# Side-chain changes in a minibinder for ATP synthase subunit delta

The target was subunit delta of ATP synthase from Gammaproteobacteria, which helps connect the enzyme's catalytic head to its peripheral stalk. The site was a largely helical surface, with a hydrophobic patch bordered by charged and polar residues.

Target sequence: MAEKSTVARPYAVAVFQMANASKQLKEWSAVLQTVALIAEDADIQTIISNTSVKKEQLAQVFIDVAGEVMTEQGSNLIKLLAENRRLNVIAEIAEQFETLKAEAEKTVEAEIISAQEVSAAQQSMITEKLKARLGCEVSLKCSVDESLMGGAIIKAGDMVIDGSVIGQLNKLSVELAG

Starting minibinder, 77 residues: HKKSKKDKKKKKKKKKKFSKDAKKFMIMLKIKALMRLLKLIKKEKRKNKGDDDEGEELEDIIELLQKLLKKAKKELQ

The two are predicted to dock like this:
């Protein structure tokens, strides 16, 4: 019922974690999207719930129809879902996987406000460090603000790193007052 | 302004064609699934010779699958 998304969540998270760790997000996305197209069909859903159709037959159909995009790990997932009578939530698993994948691949707009121009090499280093820290793609926007007197401020989503000279002076001022 | 209306009509027609192609792909997947399942169920019916109740249930499924398959093939056209 309304519980399909709840039932689907542990499968989607587990598959995402495995796919992300092995750098196979594209491959898993293709598998899940393909089988989800089949599972979303109302007539297929009726067949999934039919007690005269064996779990193994249903699993084999999904595996066969996925064809060349199907993988050994994908086949194992389909068989597991069939055994647990969860084939009816494949579409929800795929949807939640795509949300997790999109968040991992989403471009977080990061802004560098620097006292001096940032070279292409520096931008690349900052982008890679932000990617590692945030776990997602980063789109870097650079601007110059000479009033910083030196250093830079980095803003990425909710994260702010103030490495400017003005920021360091403000921190020191607060500590001295306190 | 006639060119502006003609450009909007071409853009709408192109978007409608893309949606049509995606729908055809989904129907083709459904047909493939129904055909594969029908094959598996017919194989299962042959293995269960002599079981009247189970055989009748399998025949009912075969008839359902054949009906759904015919419907899906019409939708593809």
């Amino acid at each position: 019922m309304a519980e399909k998304s709840t039932v689907a969540r542990p499968y989607a998270v587990a598959v995402f974690q495995m796919a992300n760790a092995s750098k196979q997000l594209k491959e898993w996305s293709a598998v899940l999207q393909t089988v989800a197209l089949i599972a979303e069909d109302a007539d297929i859903q009726t067949i999934i719930s039919n007690t005269s159709v064996k779990k193994e037959q249903l699993a084999q159909v999904f595996i066969d129809v996925a064809g060349e995009v199907m993988t050994e790990q994908g086949s194992n997932l389909i068989k597991l879902l069939a055994e647990n009578r969860r084939l009816n939530v494949i579409a929800e698993i795929a949807e939640q996987f795509e949300t997790l994948k999109a968040e991992a691949e989403k471009t977080v707009e990061a802004e560098i406000i620097s006292a001096q121009e940032v070279s292409a090499a520096q931008q690349s280093m900052i982008t890679e460090k932000l990617k590692a820290r945030l776990g997602c793609e980063v789109s870097l926007k650079c601007s110059v603000d000479e009033s910083l007197m030196g250093g830079a401020i980095i803003k990425a989503g909710d994260m702010v790193i103030d490495g400017s000279v003005i920021g360091q002076l403000n921190k020191l001022s607060v500590e001295l007052a306190g | 302004h006639k060119k502006s209306k003609k450009d909007k009509k071409k853009k709408k027609k192109k978007k409608k064609k893309f949606s049509k192609d995606a729908k055809k792909f989904m129907i083709m997947l459904k047909i493939k699934a129904l055909m594969r399942l029908l094959k598996l169920i017919k194989k299962e019916k042959r293995k269960n010779k002599g079981d009247d109740d189970e055989g009748e249930e399998l025949e009912d499924i075969i008839e359902l699958l054949q009906k759904l398959l015919k419907k899906a093939k019409k939708e593809l056209q």

The binder's first helix lay against target Leu37, Val61 and Val65 and formed salt bridges with target Asp41, Asp43, Lys54 and Asp64. Its second helix met target Asp43, Ile47 and the loop around Ser52.

All structures and outcomes here were computed, not measured. In each round, a script made changes to the baseline, the best design up to that point.

## Round 1: p.Ile41Tyr

Binder Ile41, on the first helix, only grazed target Gln57. Given p.Ile41Tyr, the binder was predicted to bind worse, and the change was dropped.

The tyrosine lay against target Val53 and Gln57, hydrogen bonding to Gln57 and the Lys54 backbone. However, binder Leu37 and Ile61 both lost target Val53, so the ring may have gained its contacts at its neighbors' expense.

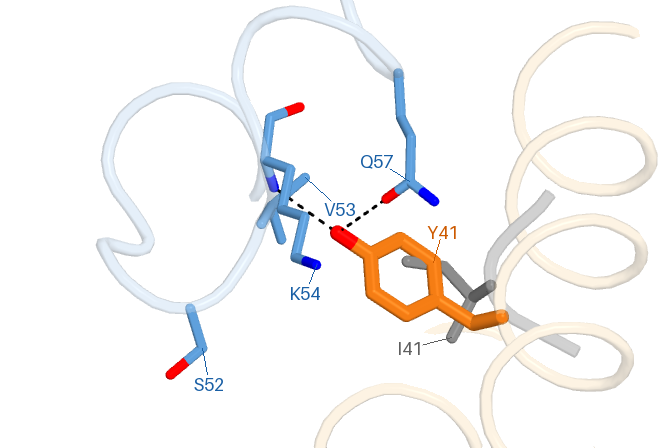
Binder p.Ile41Tyr near target Val53, Lys54 and Gln57, with the old side chain gray, the new one orange and target residues blue. Each close-up shows one of several predicted models, with close polar atoms joined by dashes; the description keeps to bonds found in a majority of the models.

## Round 2: p.Lys30Asn

Binder Lys30, on the first helix, formed salt bridges with target Asp41 and Asp43. In the model, p.Lys30Asn appeared severely detrimental to binding and was discarded.

The variant could not be placed reliably on the target. Asparagine is short and neutral, so it probably could not replace a long, positive side chain between two carboxylates.

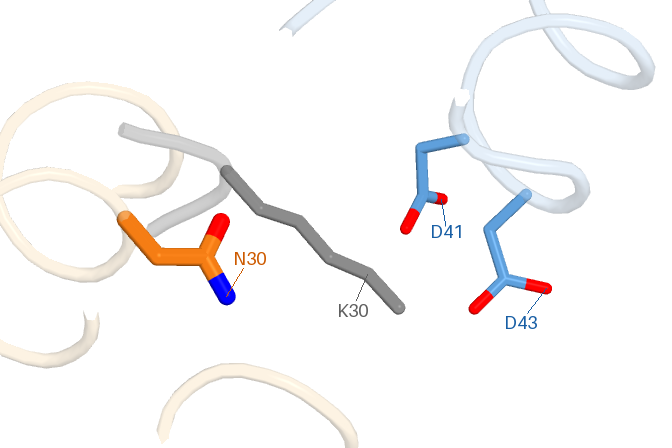
Binder p.Lys30Asn, laid onto the earlier pose, beside target Asp41 and Asp43.

## Round 3: p.Leu65Ala

Binder Leu65, on the second helix, rested against target Ile47. Carrying p.Leu65Ala, the binder was expected to bind much like the baseline, which stayed in place.

Alanine made no lasting contact, but binder Leu64 picked up target Ile47 and binder Leu34 reached target Ile44. These nearby leucines may have made up the loss.

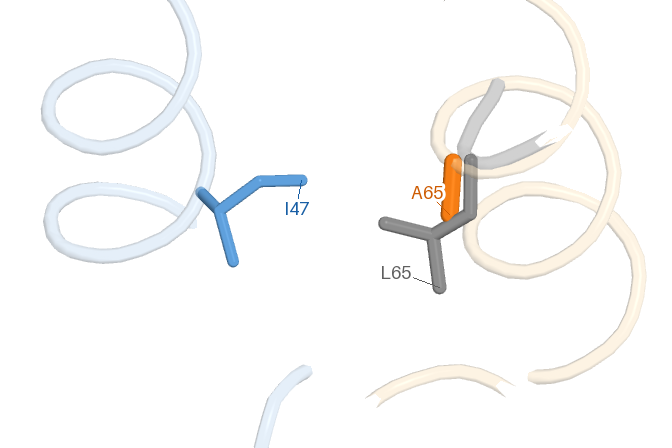
Binder p.Leu65Ala beside target Ile47.

## Round 4: p.Ala33Phe

Binder Ala33, on the first helix, faced target Ile38, Ile44, Val61 and Val65 but hardly reached them. For predicted binding, p.Ala33Phe was highly beneficial, and this variant became the baseline.

The ring nestled against those residues and target Phe62, apparently filling a hydrophobic pocket that a methyl group had left mostly empty. Binder Lys71 also gained a salt bridge with target Asp43.

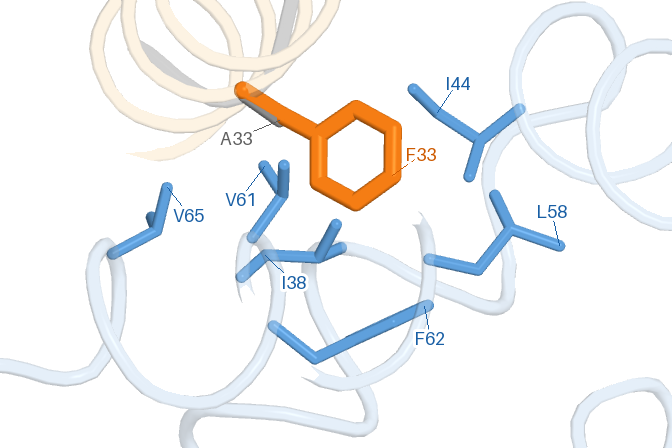
Binder p.Ala33Phe among target Ile38, Ile44, Leu58, Val61, Phe62 and Val65.

## Round 5: p.Lys32Met, p.Leu37Ser and p.Glu44Ser

On the first helix, binder Lys32 touched target Val65, and binder Leu37 covered target Val53, Gln57 and Val61. Binder Glu44 had a salt bridge to target Lys54 and a hydrogen bond to target Gln57. In this variant, the binder's modelled hold was weaker, and the changes were set aside.

Methionine kept the Val65 contact, but both serines scarcely reached the target. Lost hydrophobic cover, the lost salt bridge or both could explain the decline.

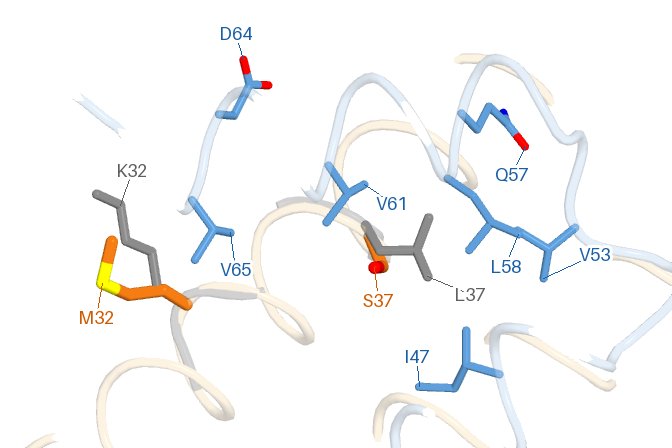
Binder p.Leu37Ser and p.Lys32Met near target Val53, Gln57, Val61 and Val65.

## Round 6: p.His1Gln

Binder His1, in the N-terminal loop, had no stable contact with the target. With p.His1Gln, the computed interaction was essentially undisturbed, and the baseline stood.

Glutamine made no steady contact either, as might be expected at a loose chain end.

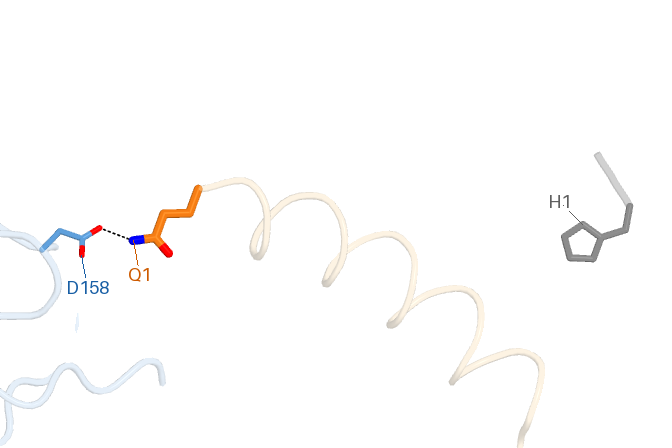
Binder p.His1Gln and target Asp158, with the old binder laid onto the new pose.

## Round 7: p.Leu29Phe, p.Glu44Tyr and p.Lys71Ile

Binder Leu29, on the first helix, sat against target Leu37 and Ile38. Binder Glu44 paired with target Lys54, and binder Lys71, on the second helix, with target Asp43. Given these changes, the binder was predicted to bind far worse, and none was kept.

No dependable pose emerged. Removing charge partners at both edges of the site while adding bulk at position 29 may have been too much, though the effects could not be separated.

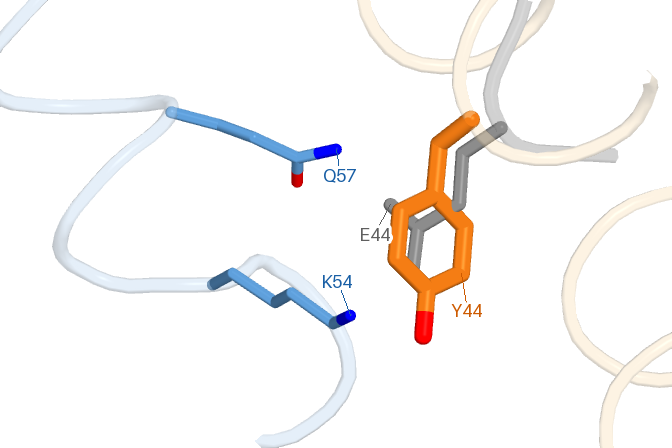
Binder p.Glu44Tyr, laid onto the earlier pose, beside target Lys54 and Gln57.

## Round 8: p.Leu29Asp

Binder Leu29 contacted the hydrophobic side chains of target Leu37 and Ile38. On its own, p.Leu29Asp appeared very detrimental to predicted binding and was rejected.

The binder adopted a different pose, with Asp29 near the similarly charged target Glu72. Burying a carboxylate against hydrocarbon is costly, which probably disfavored the original arrangement.

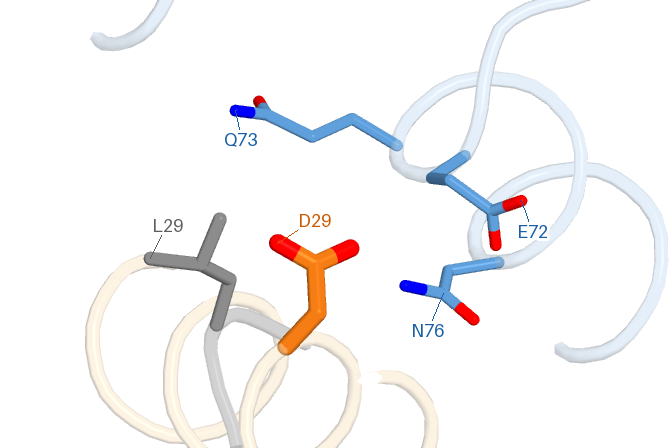
Binder p.Leu29Asp near target Glu72, Gln73 and Asn76, with the old binder laid onto the new pose.

## Round 9: p.Arg36Tyr, p.Glu57Thr and p.Ile61His

Binder Arg36, on the first helix, leaned on target Val61. On the second, binder Glu57 brushed target Ser52 and binder Ile61 met target Val53. Carrying these changes, the binder was expected to bind much worse than the baseline, which was retained.

Tyrosine spread across target Val61, Asp64 and Val65, histidine touched target Ser52 and Val53, and threonine stayed marginal. Meanwhile, binder Leu68 lost target Ile47 and binder Lys71 lost its salt bridge. The second helix may have sat less well, but no single change could be blamed.

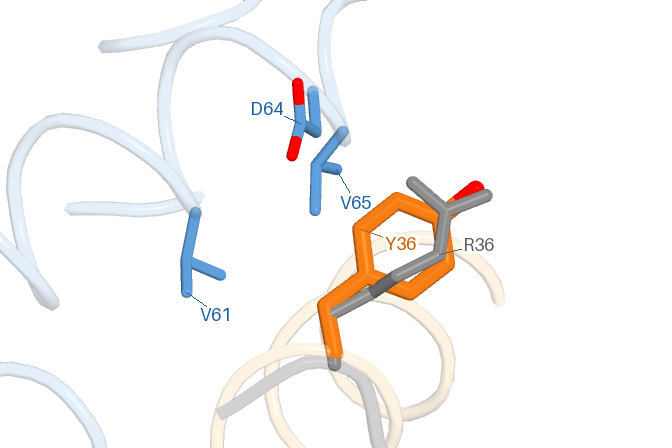
Binder p.Arg36Tyr beside target Val61, Asp64 and Val65.

## Round 10: p.Leu40Lys, p.Glu44Leu and p.Glu57Asp

Binder Leu40, on the first helix, rested on target Gln57. Binder Glu44 engaged target Lys54 and Gln57, while binder Glu57 skimmed target Ser52. For modelled binding, this combination was strongly detrimental and went no further.

The binder's placement became uncertain. Removing a negative charge and adding a positive one near target Lys54 may have turned attraction into repulsion.

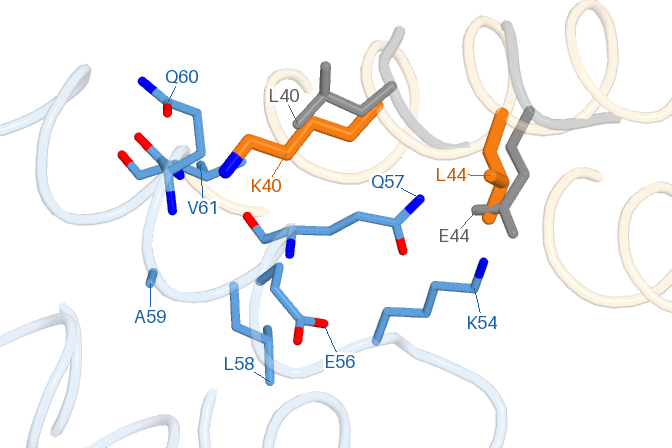
Binder p.Leu40Lys and p.Glu44Leu, laid onto the earlier pose, near target Lys54, Gln57 and Gln60.

## Round 11: p.Lys3Val

Binder Lys3, at the start of the first helix, made no steady target contact. In the p.Lys3Val variant, the predicted hold was about the same, so the baseline remained.

Valine also stayed clear of the target, which probably explains why losing this charge mattered so little.

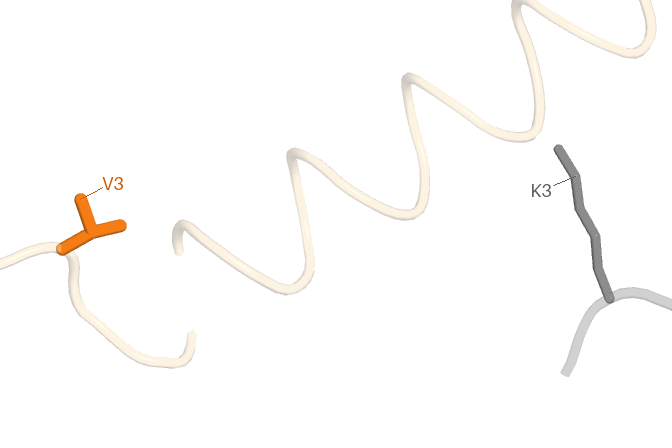
Binder p.Lys3Val, with the old binder laid onto the new pose and no target residue close enough to draw.

## Round 12: p.His1Gln, p.Lys3Val and p.Met26Ala

Binder His1 and Lys3 lay outside the interface, whereas binder Met26, on the first helix, touched target Leu37. Due to these changes, the computed interaction was reinforced, and all three entered the baseline.

None of the new side chains made a lasting contact, but binder Leu34 gained target Ile44. The N-terminal changes had each been neutral, which points toward p.Met26Ala, although it was never tested alone. Trimming the methionine may have let the helix settle, but the contacts offered little explanation.

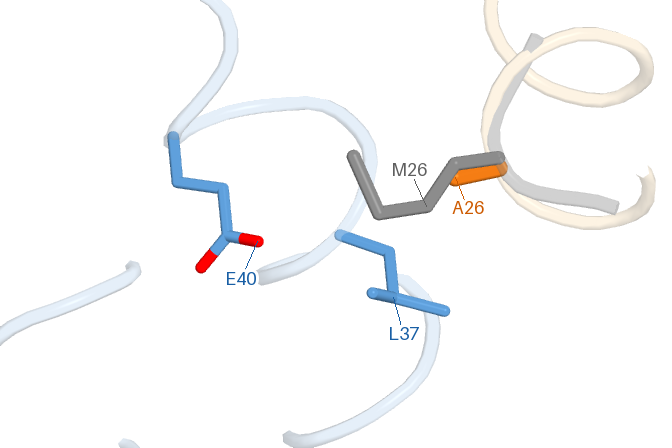
Binder p.Met26Ala near target Leu37 and Glu40.

## Round 13: p.Lys11Ala, p.Ile41Tyr and p.Leu68Phe

Binder Lys11 had no steady partner, binder Ile41 grazed target Gln57, and binder Leu68 lay against target Asp43 and Ile47. Given these changes, the binder was predicted to bind about as before, and they were not adopted.

Alanine stayed out of contact, while phenylalanine added target Thr46. Tyrosine repeated its hydrogen bonds from round 1, but binder Glu44 lost its own to target Gln57, and binder Leu37 again lost target Val53. Gains and losses may have cancelled out.

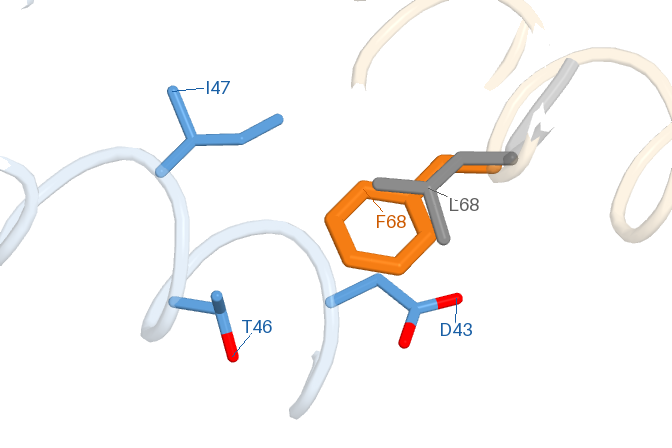
Binder p.Leu68Phe beside target Asp43, Thr46 and Ile47, with the old binder laid onto the new pose.

## Round 14: p.Lys30Glu

Binder Lys30 bridged target Asp41 and Asp43 and also touched target Ile44. In the model, p.Lys30Glu appeared highly detrimental to binding and was dropped.

Glutamate still reached target Asp41 and Ile44, but put a negative charge beside both aspartates. Together with the asparagine result, this suggested that the position needed positive charge, and that length alone was not enough.

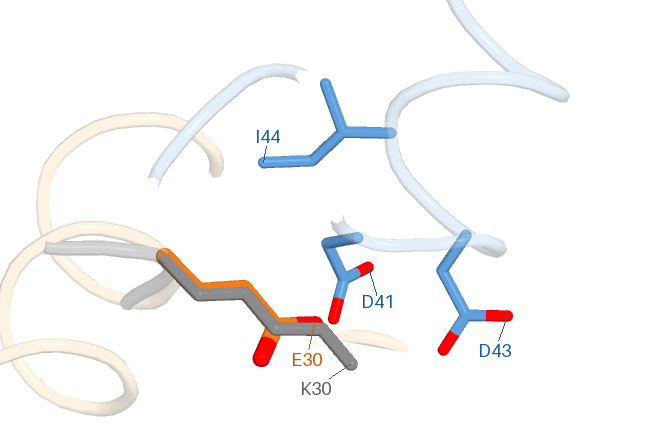
Binder p.Lys30Glu beside target Asp41, Asp43 and Ile44.

## Round 15: p.Leu29Val, p.Leu40Val and p.Glu44Gln

Binder Leu29 contacted target Leu37, Ile38 and Val65. Binder Leu40 met target Gln57, and binder Glu44 bonded with target Lys54 and Gln57. Carrying these changes, the binder was expected to bind worse than the baseline, so they were left behind.

Binder Val29 no longer reached target Val65, though binder Val40 kept its contact. Glutamine preserved the hydrogen bond but not the salt bridge, and binder Lys30 and Leu34 lost target Ile44. Several small losses may have added up.

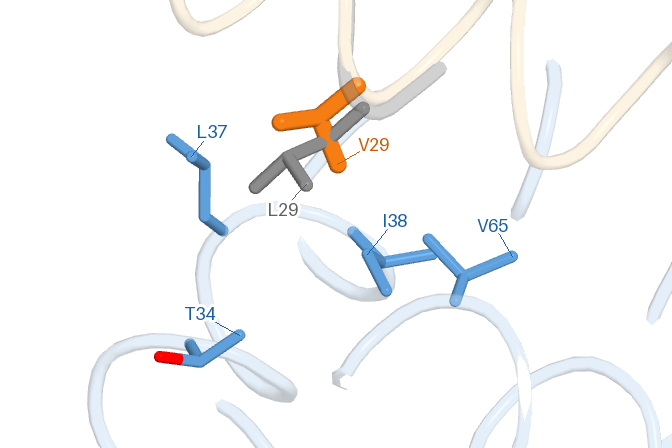
Binder p.Leu29Val near target Thr34, Leu37, Ile38 and Val65.

## Round 16: p.Ile27Leu, p.Leu40Ile and p.Leu68Phe

Binder Ile27, on the first helix, had no lasting target contact. Binder Leu40 touched target Gln57, and binder Leu68 touched target Asp43 and Ile47. For predicted binding, the set was neutral, and the baseline held.

Binder Leu27 stayed outside the interface, Ile40 kept its predecessor's contact, and Phe68 again reached target Thr46. These swaps preserved hydrophobic character, which probably made them easy to accommodate.

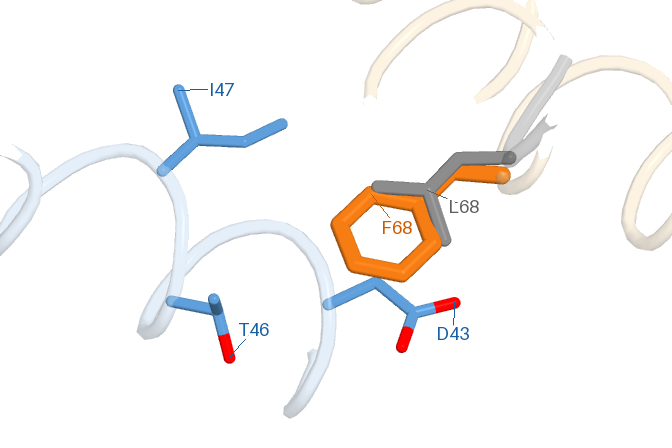
Binder p.Leu68Phe beside target Asp43, Thr46 and Ile47.

## Round 17: p.Lys8Val, p.Lys32Ala and p.Ile61Val

Binder Lys8 had no steady partner, binder Lys32 touched target Val65, and binder Ile61 met target Asn50 and Val53. In this variant, the modelled hold was practically unchanged, and the changes were not carried forward.

Binder Val8 stayed out of contact, Ala32 still reached target Val65, and Val61 met target Ser52 and Val53. Although binder Phe33 lost target Val65, these edge positions seemed to tolerate smaller side chains.

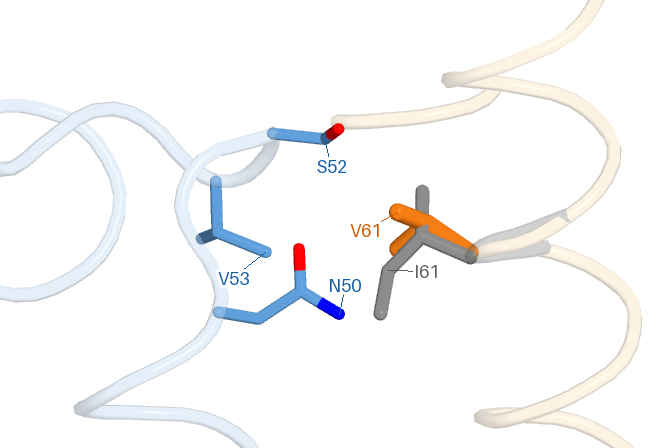
Binder p.Ile61Val beside target Asn50, Ser52 and Val53.

## The final design

The best design came from round 12 and carried p.His1Gln, p.Lys3Val, p.Met26Ala and p.Ala33Phe. It was predicted to bind far better than the start, with a confidently modelled interface.

Final sequence: QKVSKKDKKKKKKKKKKFSKDAKKFAIMLKIKFLMRLLKLIKKEKRKNKGDDDEGEELEDIIELLQKLLKKAKKELQ

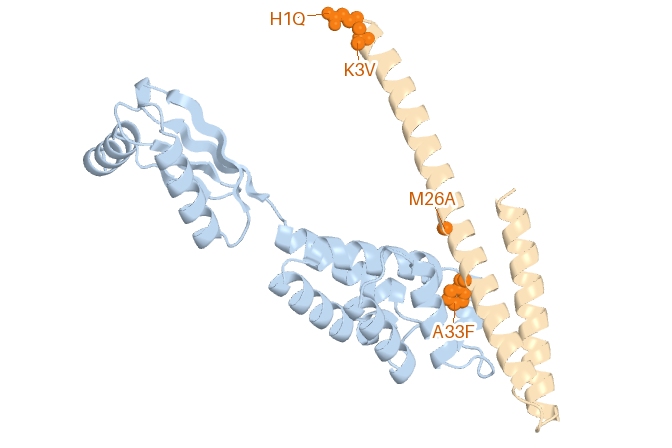
The final complex, with the target pale blue, the binder pale orange and side chains that differ from the start shown as orange spheres.

## What this target wants from a binder

The predictions favored a filled hydrophobic center with complementary charges around it. The clearest signals were phenylalanine at binder position 33, in the pocket formed by target Ile38, Ile44, Val61, Phe62 and Val65, and lysine at position 30, facing target Asp41 and Asp43. Leucine suited binder position 29, against target Leu37 and Ile38.

Combined changes gave less certain support to binder Leu37 over target Val53 and Val61, binder Glu44 opposite target Lys54, and binder Lys71 near target Asp43. Every variant that replaced Glu44 had weaker predicted binding, but each included other changes.

There was more freedom at the binder's N-terminus and at positions 32 and 65. Alanine fitted at 26, leucine or isoleucine at 40, and leucine or phenylalanine at 68. The predictions argued against putting an acid on the hydrophobic patch, removing the positive charge at 30, or adding bulk at the rim that displaced existing contacts.